The target is an HK97 gp10 family phage protein.

Target sequence: MSQTINIPLSGRGIERLIREAENRKNRLQERTAVFLDRVAQEGMERASVKFSQAVYDGTNDVSVTVEPRGNNVRAVVATGGATLFIEFGTGVTYPDDHPEAEELGMKRGEYGQGHGKQHSWGYYDDPGTNGVLKEKKNGGFVVITHGNPANMPMYETVKELQDRLTEIAKEVFS

Starting binder: VIRLTEEDGFRFVLRYSERGDSDSDGEGPPSKYDLSSLSAGDSDPNLRYVLFIRPTPAFLRKMALFL

Predicted structure:
Amino acid sequence: MSQTINIPLSGRGIERLIREAENRKNRLQERTAVFLDRVAQEGMERASVKFSQAVYDGTNDVSVTVEPRGNNVRAVVATGGATLFIEFGTGVTYPDDHPEAEELGMKRGEYGQGHGKQHSWGYYDDPGTNGVLKEKKNGGFVVITHGNPANMPMYETVKELQDRLTEIAKEVFS
Amino acid sequence: VIRLTEEDGFRFVLRYSERGDSDSDGEGPPSKYDLSSLSAGDSDPNLRYVLFIRPTPAFLRKMALFL
């Protein structure tokens, strides 16, 4: 793993030392990229499962992908119209307990001002997890929802990844 | 033996962003998007919720000892 470099202090000795430093830098960069990919792949897989299991009234259209952001950054990206509603919750029936909500302006009653401050409302879409179909007087149906909790799939994924870092590092850097 | 502490780990940053903002790396303050315009039954298909994952300098220094 680590190496002792014994090179004479000469022009050629200095050149060898520079080459060895570059080789070690390149290996670190390569292994770090592998490590980043492993962490991001686990993040994508974990978040995908959590989004698919979310309590949400409506169409759950969320997909999760990994995107590179250069040599030392990866992004796990949740995309879909329901993404923020699933992450932070809707309505005022459920607790406002997402740890990032205040920083991002997503506290109860601070977003979705049409219906976000209501205990229940009607909409025209898939009933999802807990939506209740109601027949209208003139026929047709509306779905009644009481909102959904903050399912927190991305936040919970971060917590799980933090607990996994040491084991992944052992696998990649061994 | 490899052992990571909170100081040695990765930096994890959660941000929302608009579709097409693929150059973002999670640095800087949170984006300001007026989420008060969202309503039940409406969604913004251009919004994304993004986890940025990057190593800390401490992580890089520690892993260099194993190469």
């Amino acid at each position: 793993m680590s190496q002792t470099i014994n090179i004479p202090l000469s022009g050629r000795g200095i050149e060898r030392l520079i080459r060895e430093a570059e080789n070690r830098k390149n290996r670190l960069q390569e292994r770090t990229a592998v490590f980043l990919d492993r962490v991001a792949q686990e993040g994508m897989e974990r978040a995908s499962v959590k989004f698919s299991q979310a309590v949400y009234d409506g169409t759950n259209d969320v997909s999760v992908t990994v995107e590179p952001r250069g040599n030392n950054v990866r992004a796990v990206v949740a995309t879909g119209g329901a993404t923020l509603f699933i992450e932070f919750g809707t309505g005022v029936t459920y607790p406002d307990d997402h740890p990032e909500a205040e920083e991002l302006g997503m506290k109860r009653g601070e977003y979705g001002q049409g219906h976000g401050k209501q205990h229940s409302w009607g909409y025209y879409d898939d009933p999802g997890t807990n939506g209740v179909l109601k027949e209208k007087k003139n026929g047709g149906f509306v779905v009644i929802t009481h909102g959904n909790p903050a399912n927190m799939p991305m936040y919970e994924t971060v917590k799980e990844l933090q607990d996994r870092l040491t084991e992944i590092a052992k696998e990649v850097f061994s | 033996v490899i052992r990571l502490t909170e100081e040695d780990g990765f930096r994890f940053v959660l941000r929302y962003s608009e579709r097409g903002d693929s150059d973002s790396d999670g640095e800087g303050p949170p984006s300001k998007y007026d989420l008060s315009s969202l309503s039940a039954g409406d969604s913004d298909p251009n919004l994304r919720y993004v986890l940025f994952i990057r190593p800390t300098p401490a992580f890089l220094r520690k892993m260099a000892l194993f190469l």

Every structure here is a model, and every verdict on binding is computed rather than measured.

Step 1. With Gly9→Lys + Val50→Lys in the binder, predicted binding is stronger than for the starting design, and both mutations are kept. Lys9 gives its loop a new contact with target Leu165. On the second strand, Lys50 still meets target Val77 but loses Ala75 and lies near the like-charged Arg69. Binder Asp23 and Asp25 meanwhile form salt bridges to that arginine, which may outweigh the repulsion.

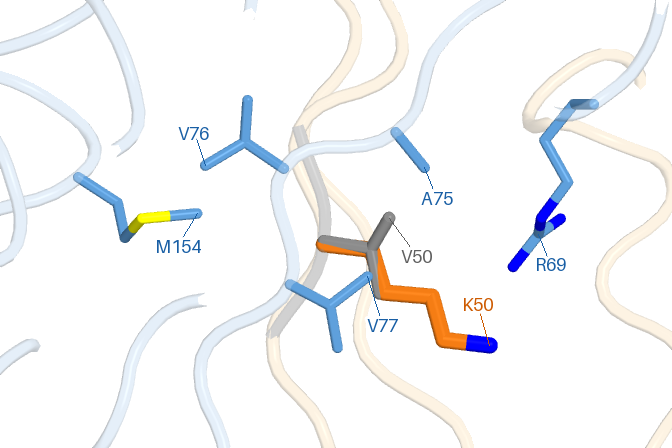
Val50→Lys, with the old side chain gray, the new one orange, and target residues including Arg69, Ala75 and Val77 blue. Here and below, any dashes link polar atoms that lie close in one sampled model; some don't hold up in repeat predictions, and the text doesn't count them.

Step 2. Carrying Val1→Gln + Ser31→Lys, the binder is predicted to hold the target more tightly than the best design so far, so both mutations stay. Neither loop position had a steady partner before. Now Gln1 just grazes target Lys170 and Lys31 still has none, so the contacts hardly explain the gain.

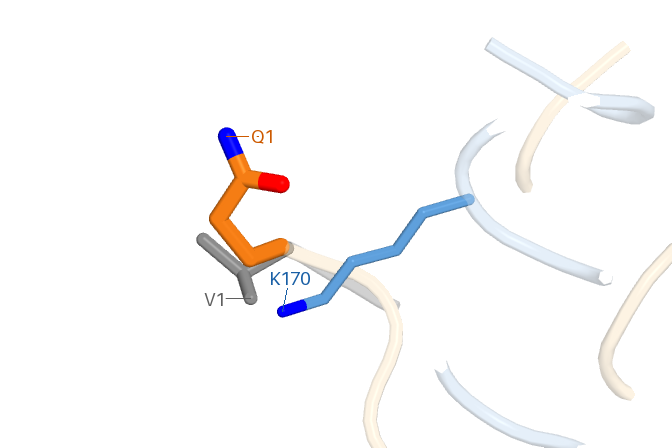
Val1→Gln beside target Lys170.

Step 3. The computed effect of Asp23→Thr + Phe66→Tyr, judged against the best design so far, is a reduction in binding, and the pair is dropped. Neutral Thr23 cannot keep the loop's salt bridge to target Arg69, and binder Asp25 loses its bridge too. Either ring at helix position 66 only brushes target Phe173, making the lost charge pairing the likelier cause.

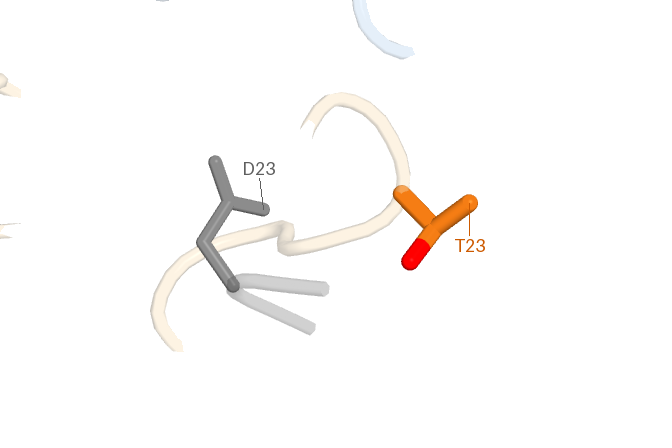
Asp23→Thr, with the old binder laid onto the new pose and no target residue near enough to draw.

Step 4. With Asp42→Pro + Leu51→Lys in place, modelled binding is far weaker than for the best design so far, which stands. Loop position 42 is peripheral either way, but Leu51 lies on the second strand against target Val76 and Val158. Lys51 gains a salt bridge to target Glu100, yet the pose shifts and binder Phe12 and Leu14 lose some packing. Placing a charge among nonpolar side chains probably costs more than the bridge returns.

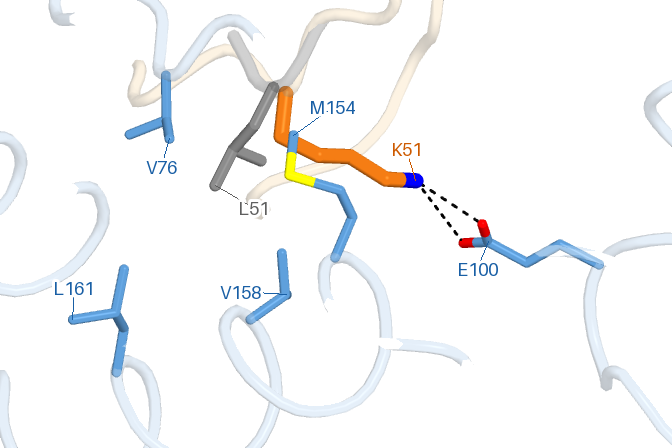
Leu51→Lys among target Val76, Glu100, Met154 and Val158.

Step 5. Carrying Phe10→Pro + Tyr49→Met, the binder forms a stronger predicted interaction than the best design so far, and both mutations go forward. In its loop, Pro10 retains target Phe35 and trades Leu36 for Leu165. Met49 keeps the strand's backbone hydrogen bond to target Ala78 and its packing against Leu84, Glu87, Phe88 and Met154, giving up Leu104. Proline may stiffen the loop, and flexible methionine may fit this largely nonpolar patch, but their contributions cannot be separated.

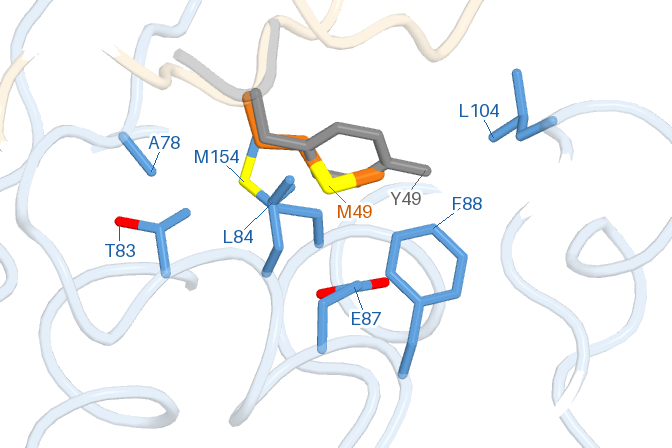
Tyr49→Met among target Leu84, Glu87, Phe88, Leu104 and Met154.

Step 6. The predicted effect of Arg15→Val + Phe59→Tyr is weaker binding than for the best design so far, so neither is kept. On the first strand, Val15 loses arginine's faint contact with target Leu104. In the helix, Tyr59 keeps target Phe35 and hydrogen bonds to Thr32, but leaves Phe173. Binder Leu14 also loses target Tyr155 and Val158, suggesting that the new polar contact does not repay the lost packing.

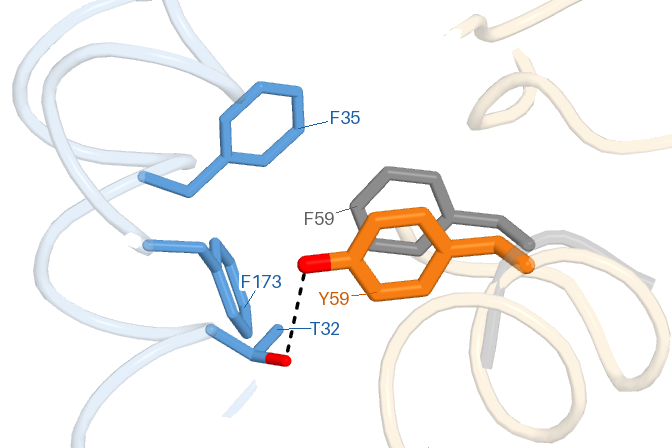
Phe59→Tyr with target Thr32, Phe35 and Phe173.

Step 7. With Tyr16→Leu + Pro55→Gln in place, computed binding is about the same as for the best design so far, which is retained. On the first strand, Leu16 still meets target Leu84 and Met106 but loses tyrosine's packing and hydrogen bond with Leu104. Gln55 preserves its loop's packing and adds hydrogen bonds to target Asn72. Loss and gain may cancel.

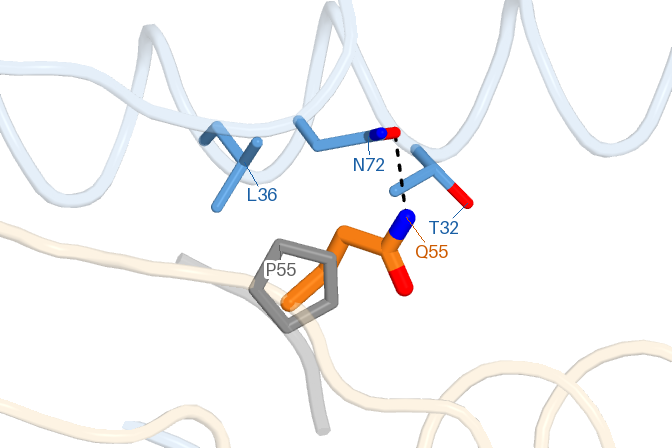
Pro55→Gln with target Thr32, Leu36 and Asn72.

Step 8. Carrying Ser36→Arg + Met49→Tyr, the binder roughly matches the best design so far in predicted affinity and does not replace it. Arg36 loses the loop's backbone hydrogen bond to target Gln113, while binder Tyr33 gains one to target Leu104. Tyr49 has the same partners as methionine, so this patch seems to accept either large side chain.

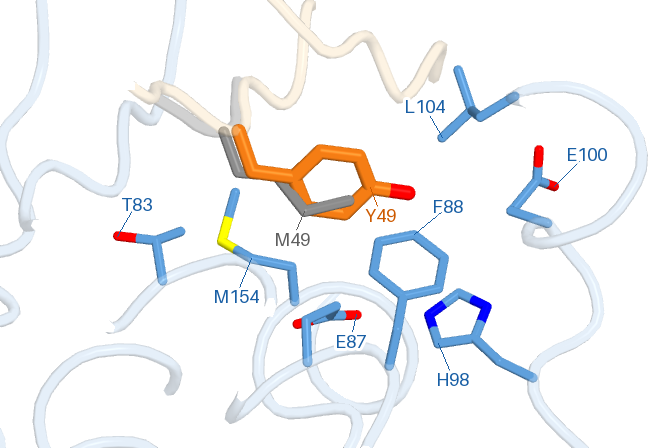
Met49→Tyr with target Glu87, Phe88, Leu104 and Met154.

Step 9. The modelled effect of Leu60→Pro + Leu67→Arg, against the best design so far, is a large reduction in binding, and both are discarded. Leu60 rests against target Leu28 and Thr32, whereas Pro60 scarcely reaches Leu28 and may distort the binder's helix. At the chain's end, Arg67 loses leucine's contacts with target Arg27, Leu28 and Phe173, perhaps repelled by the target's nearby arginines.

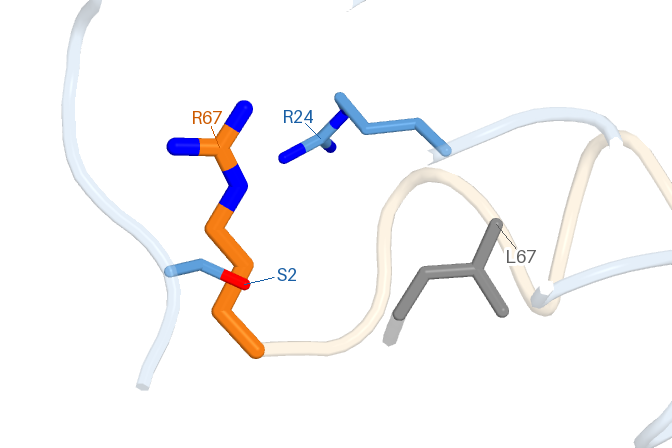
Leu67→Arg near target Ser2 and Arg24, with the old binder laid onto the new pose.

Step 10. With Ser36→Lys + Met49→Tyr in place, expected binding is level with the best design so far, which stays unchanged. Lys36 gives up the backbone bond to target Gln113 and approaches the like-charged Lys117. Tyr49 keeps methionine's partners and adds target Leu104. The two changes may be minor or may offset each other.

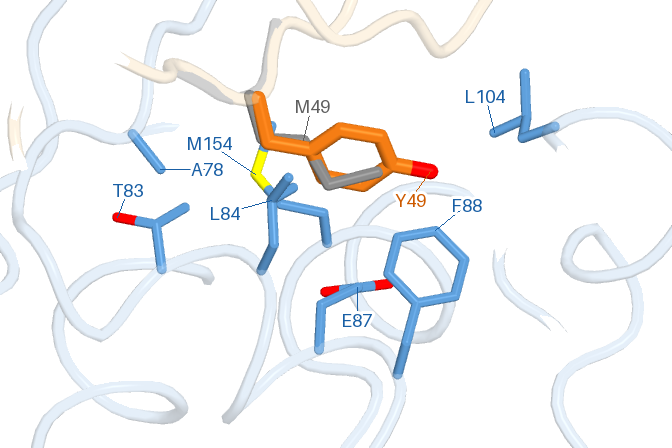
Met49→Tyr with target Ala78, Leu84, Phe88 and Leu104.

Step 11. Carrying Leu51→Lys + Ile53→Arg, the binder has a far weaker predicted interaction than the best design so far, and the pair is rejected. The original strand residues pair with the target's backbone while their side chains meet target Val76 and Val158 (Leu51) and Val39 and Ala40 (Ile53). The variant cannot be placed reliably, so its contacts are unknown, but this hydrophobic surface is probably a poor home for two charges.

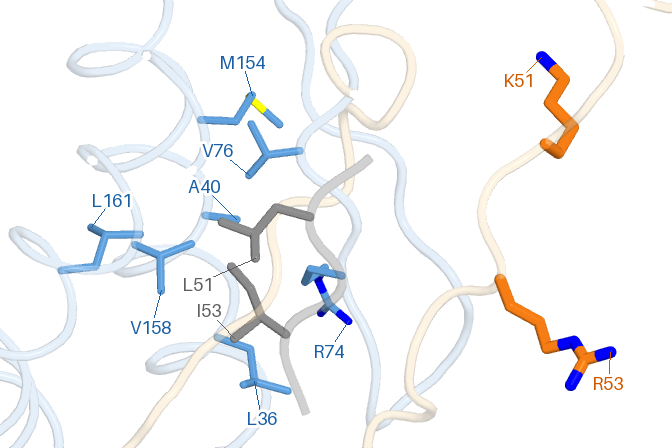
Leu51→Lys + Ile53→Arg laid onto the earlier design's pose, near target Leu36, Ala40, Val76 and Val158.

Step 12. The computed effect of Arg15→Tyr + Pro30→Glu is a drop in binding from the best design so far, and neither is adopted. Tyr15 has no steady partner, and Glu30 loses the loop's packing against target Glu103 and Leu104, possibly because the two glutamates repel. Binder Asp25 also loses its salt bridge to target Arg69.

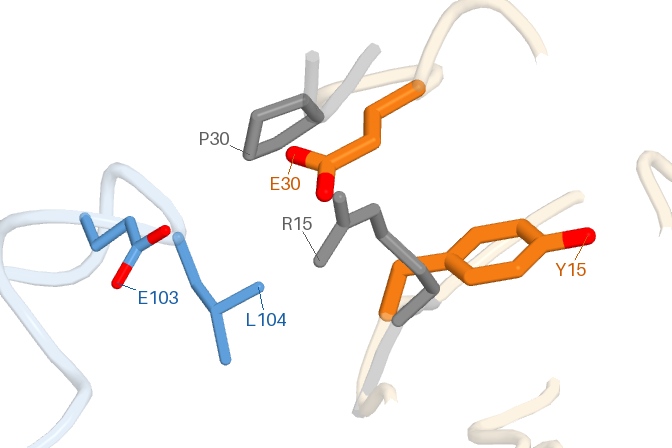
Arg15→Tyr + Pro30→Glu with target Glu103 and Leu104.

Step 13. With Arg3→Ile + Asp23→Ile in place, predicted binding is weaker than for the best design so far, so both are set aside. Loop position 3 only skims target Thr166 with either side chain, while Ile23 forfeits the salt bridge to target Arg69. As in step 3, this points to the aspartate's value without isolating it.

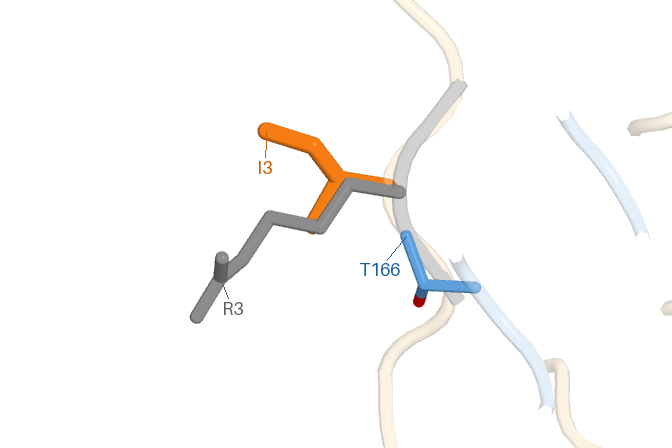
Arg3→Ile beside target Thr166.

Step 14. Carrying Asp42→Glu + Phe52→Ala, the binder is modelled to bind more weakly than the best design so far, which remains. Glu42 stays at the fringe of the interface. On the second strand, Phe52 lies against target Ala75, which the much smaller alanine hardly reaches. That lost packing may explain the decline, along with a lost salt bridge between binder Asp23 and target Arg69.

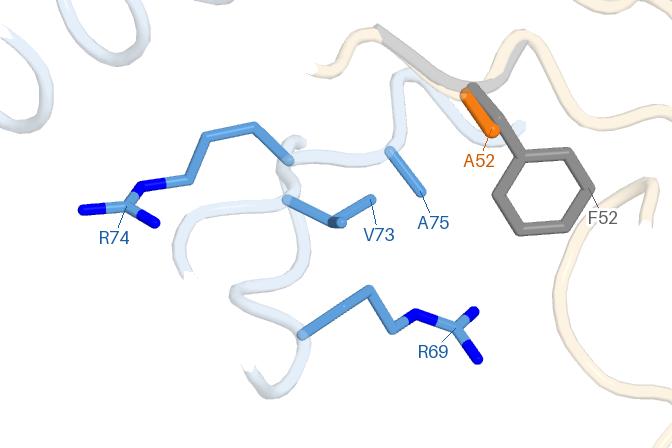
Phe52→Ala with target Arg69, Val73, Arg74 and Ala75.

Step 15. The predicted effect of Leu4→Tyr + Arg15→Trp, against the best design so far, is a large loss of binding, and the pair is dropped. Leu4 nestles against target Leu165, Thr166 and Ala169, with a backbone hydrogen bond to Thr166. Tyr4 keeps only the Thr166 packing, suggesting that its ring is too bulky. Trp15 finds no steady partner, and since each replacement of binder Arg15 accompanies a decline, it may share the blame.

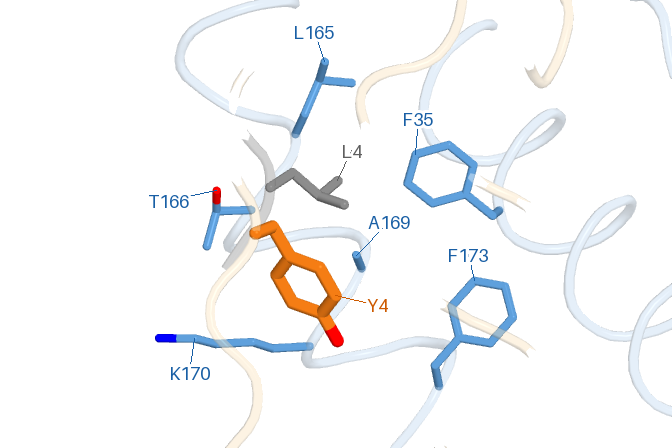
Leu4→Tyr with target Leu165, Thr166 and Ala169.

Step 16. With Ala40→Glu + Ala64→Gly in place, computed binding is about equal to that of the best design so far, and neither is taken up. Glu40 keeps the loop against target Thr90 and Trp121, and its longer side chain adds Phe85. In the helix, Gly64 loses a backbone hydrogen bond to target Arg24, possibly offsetting that addition.

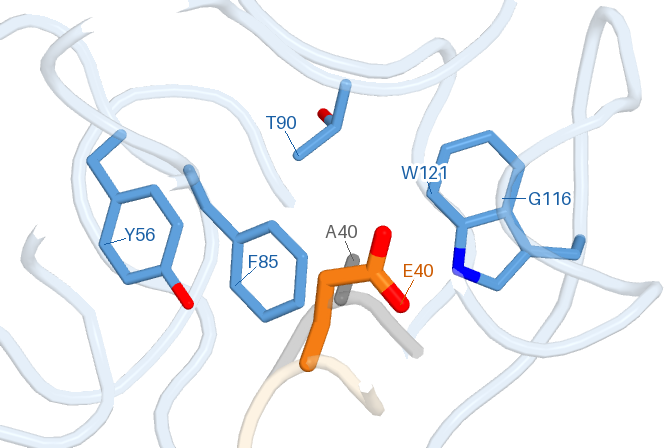
Ala40→Glu with target Phe85, Thr90 and Trp121.

Step 17. Carrying Asp25→Asn + Leu67→Asn, the binder forms a predicted interaction that about matches the best design so far, without displacing it. Asn25 replaces the salt bridge to target Arg69 with a hydrogen bond. Asn67 loses target Phe173 but stays against Arg27 and Leu28, adding hydrogen bonds to Arg27 and the backbone of Arg24. These polar contacts appear to compensate.

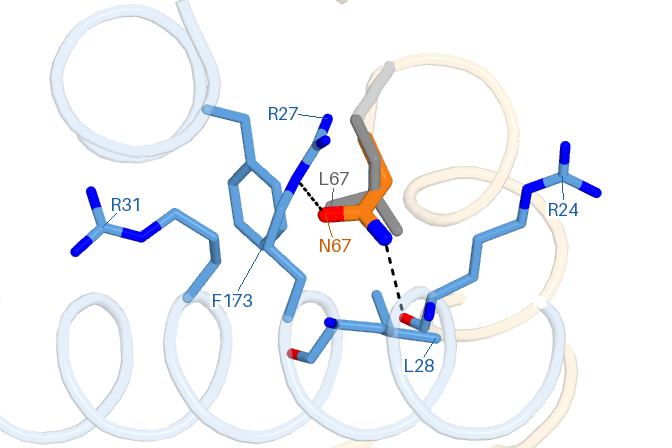
Leu67→Asn with target Arg24, Arg27, Leu28 and Phe173.

The best design overall comes from step 5 and is predicted to bind far more strongly than the start. It carries Val1→Gln + Gly9→Lys + Phe10→Pro + Ser31→Lys + Tyr49→Met + Val50→Lys.

Final binder: QIRLTEEDKPRFVLRYSERGDSDSDGEGPPKKYDLSSLSAGDSDPNLRMKLFIRPTPAFLRKMALFL

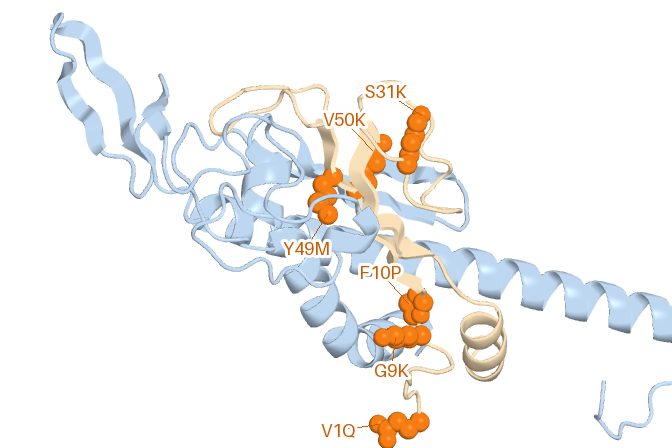
The final complex, with the target pale blue, the binder pale orange and side chains that differ from the start as orange spheres.

The predictions favor a binder whose second strand pairs with the backbone of target Arg74, Val76 and Ala78 while presenting hydrophobic side chains: methionine or tyrosine at 49, leucine at 51, phenylalanine at 52 and isoleucine at 53. Binder Leu4, Pro10, Phe12 and Leu14 extend the packing along the helical stretch from target Met154 to Ala169, and binder Phe59 and Leu60 cover target Leu28, Thr32, Phe35 and Phe173.

Around this core, the models favor binder Asp23 and an acidic or hydrogen-bonding residue at 25 facing target Arg69, with binder Pro30 against target Glu103 and Leu104. Binder positions 36, 40 and 55 appear more tolerant, and 67 accepts asparagine. Because mutations come in pairs, these preferences are inferences. On that footing, the changes to avoid in the binder are positive charges at 51, 53 or 67, proline at helix position 60, a bulky ring at 4, a tiny side chain at 52, and removal of Asp23 or possibly Arg15.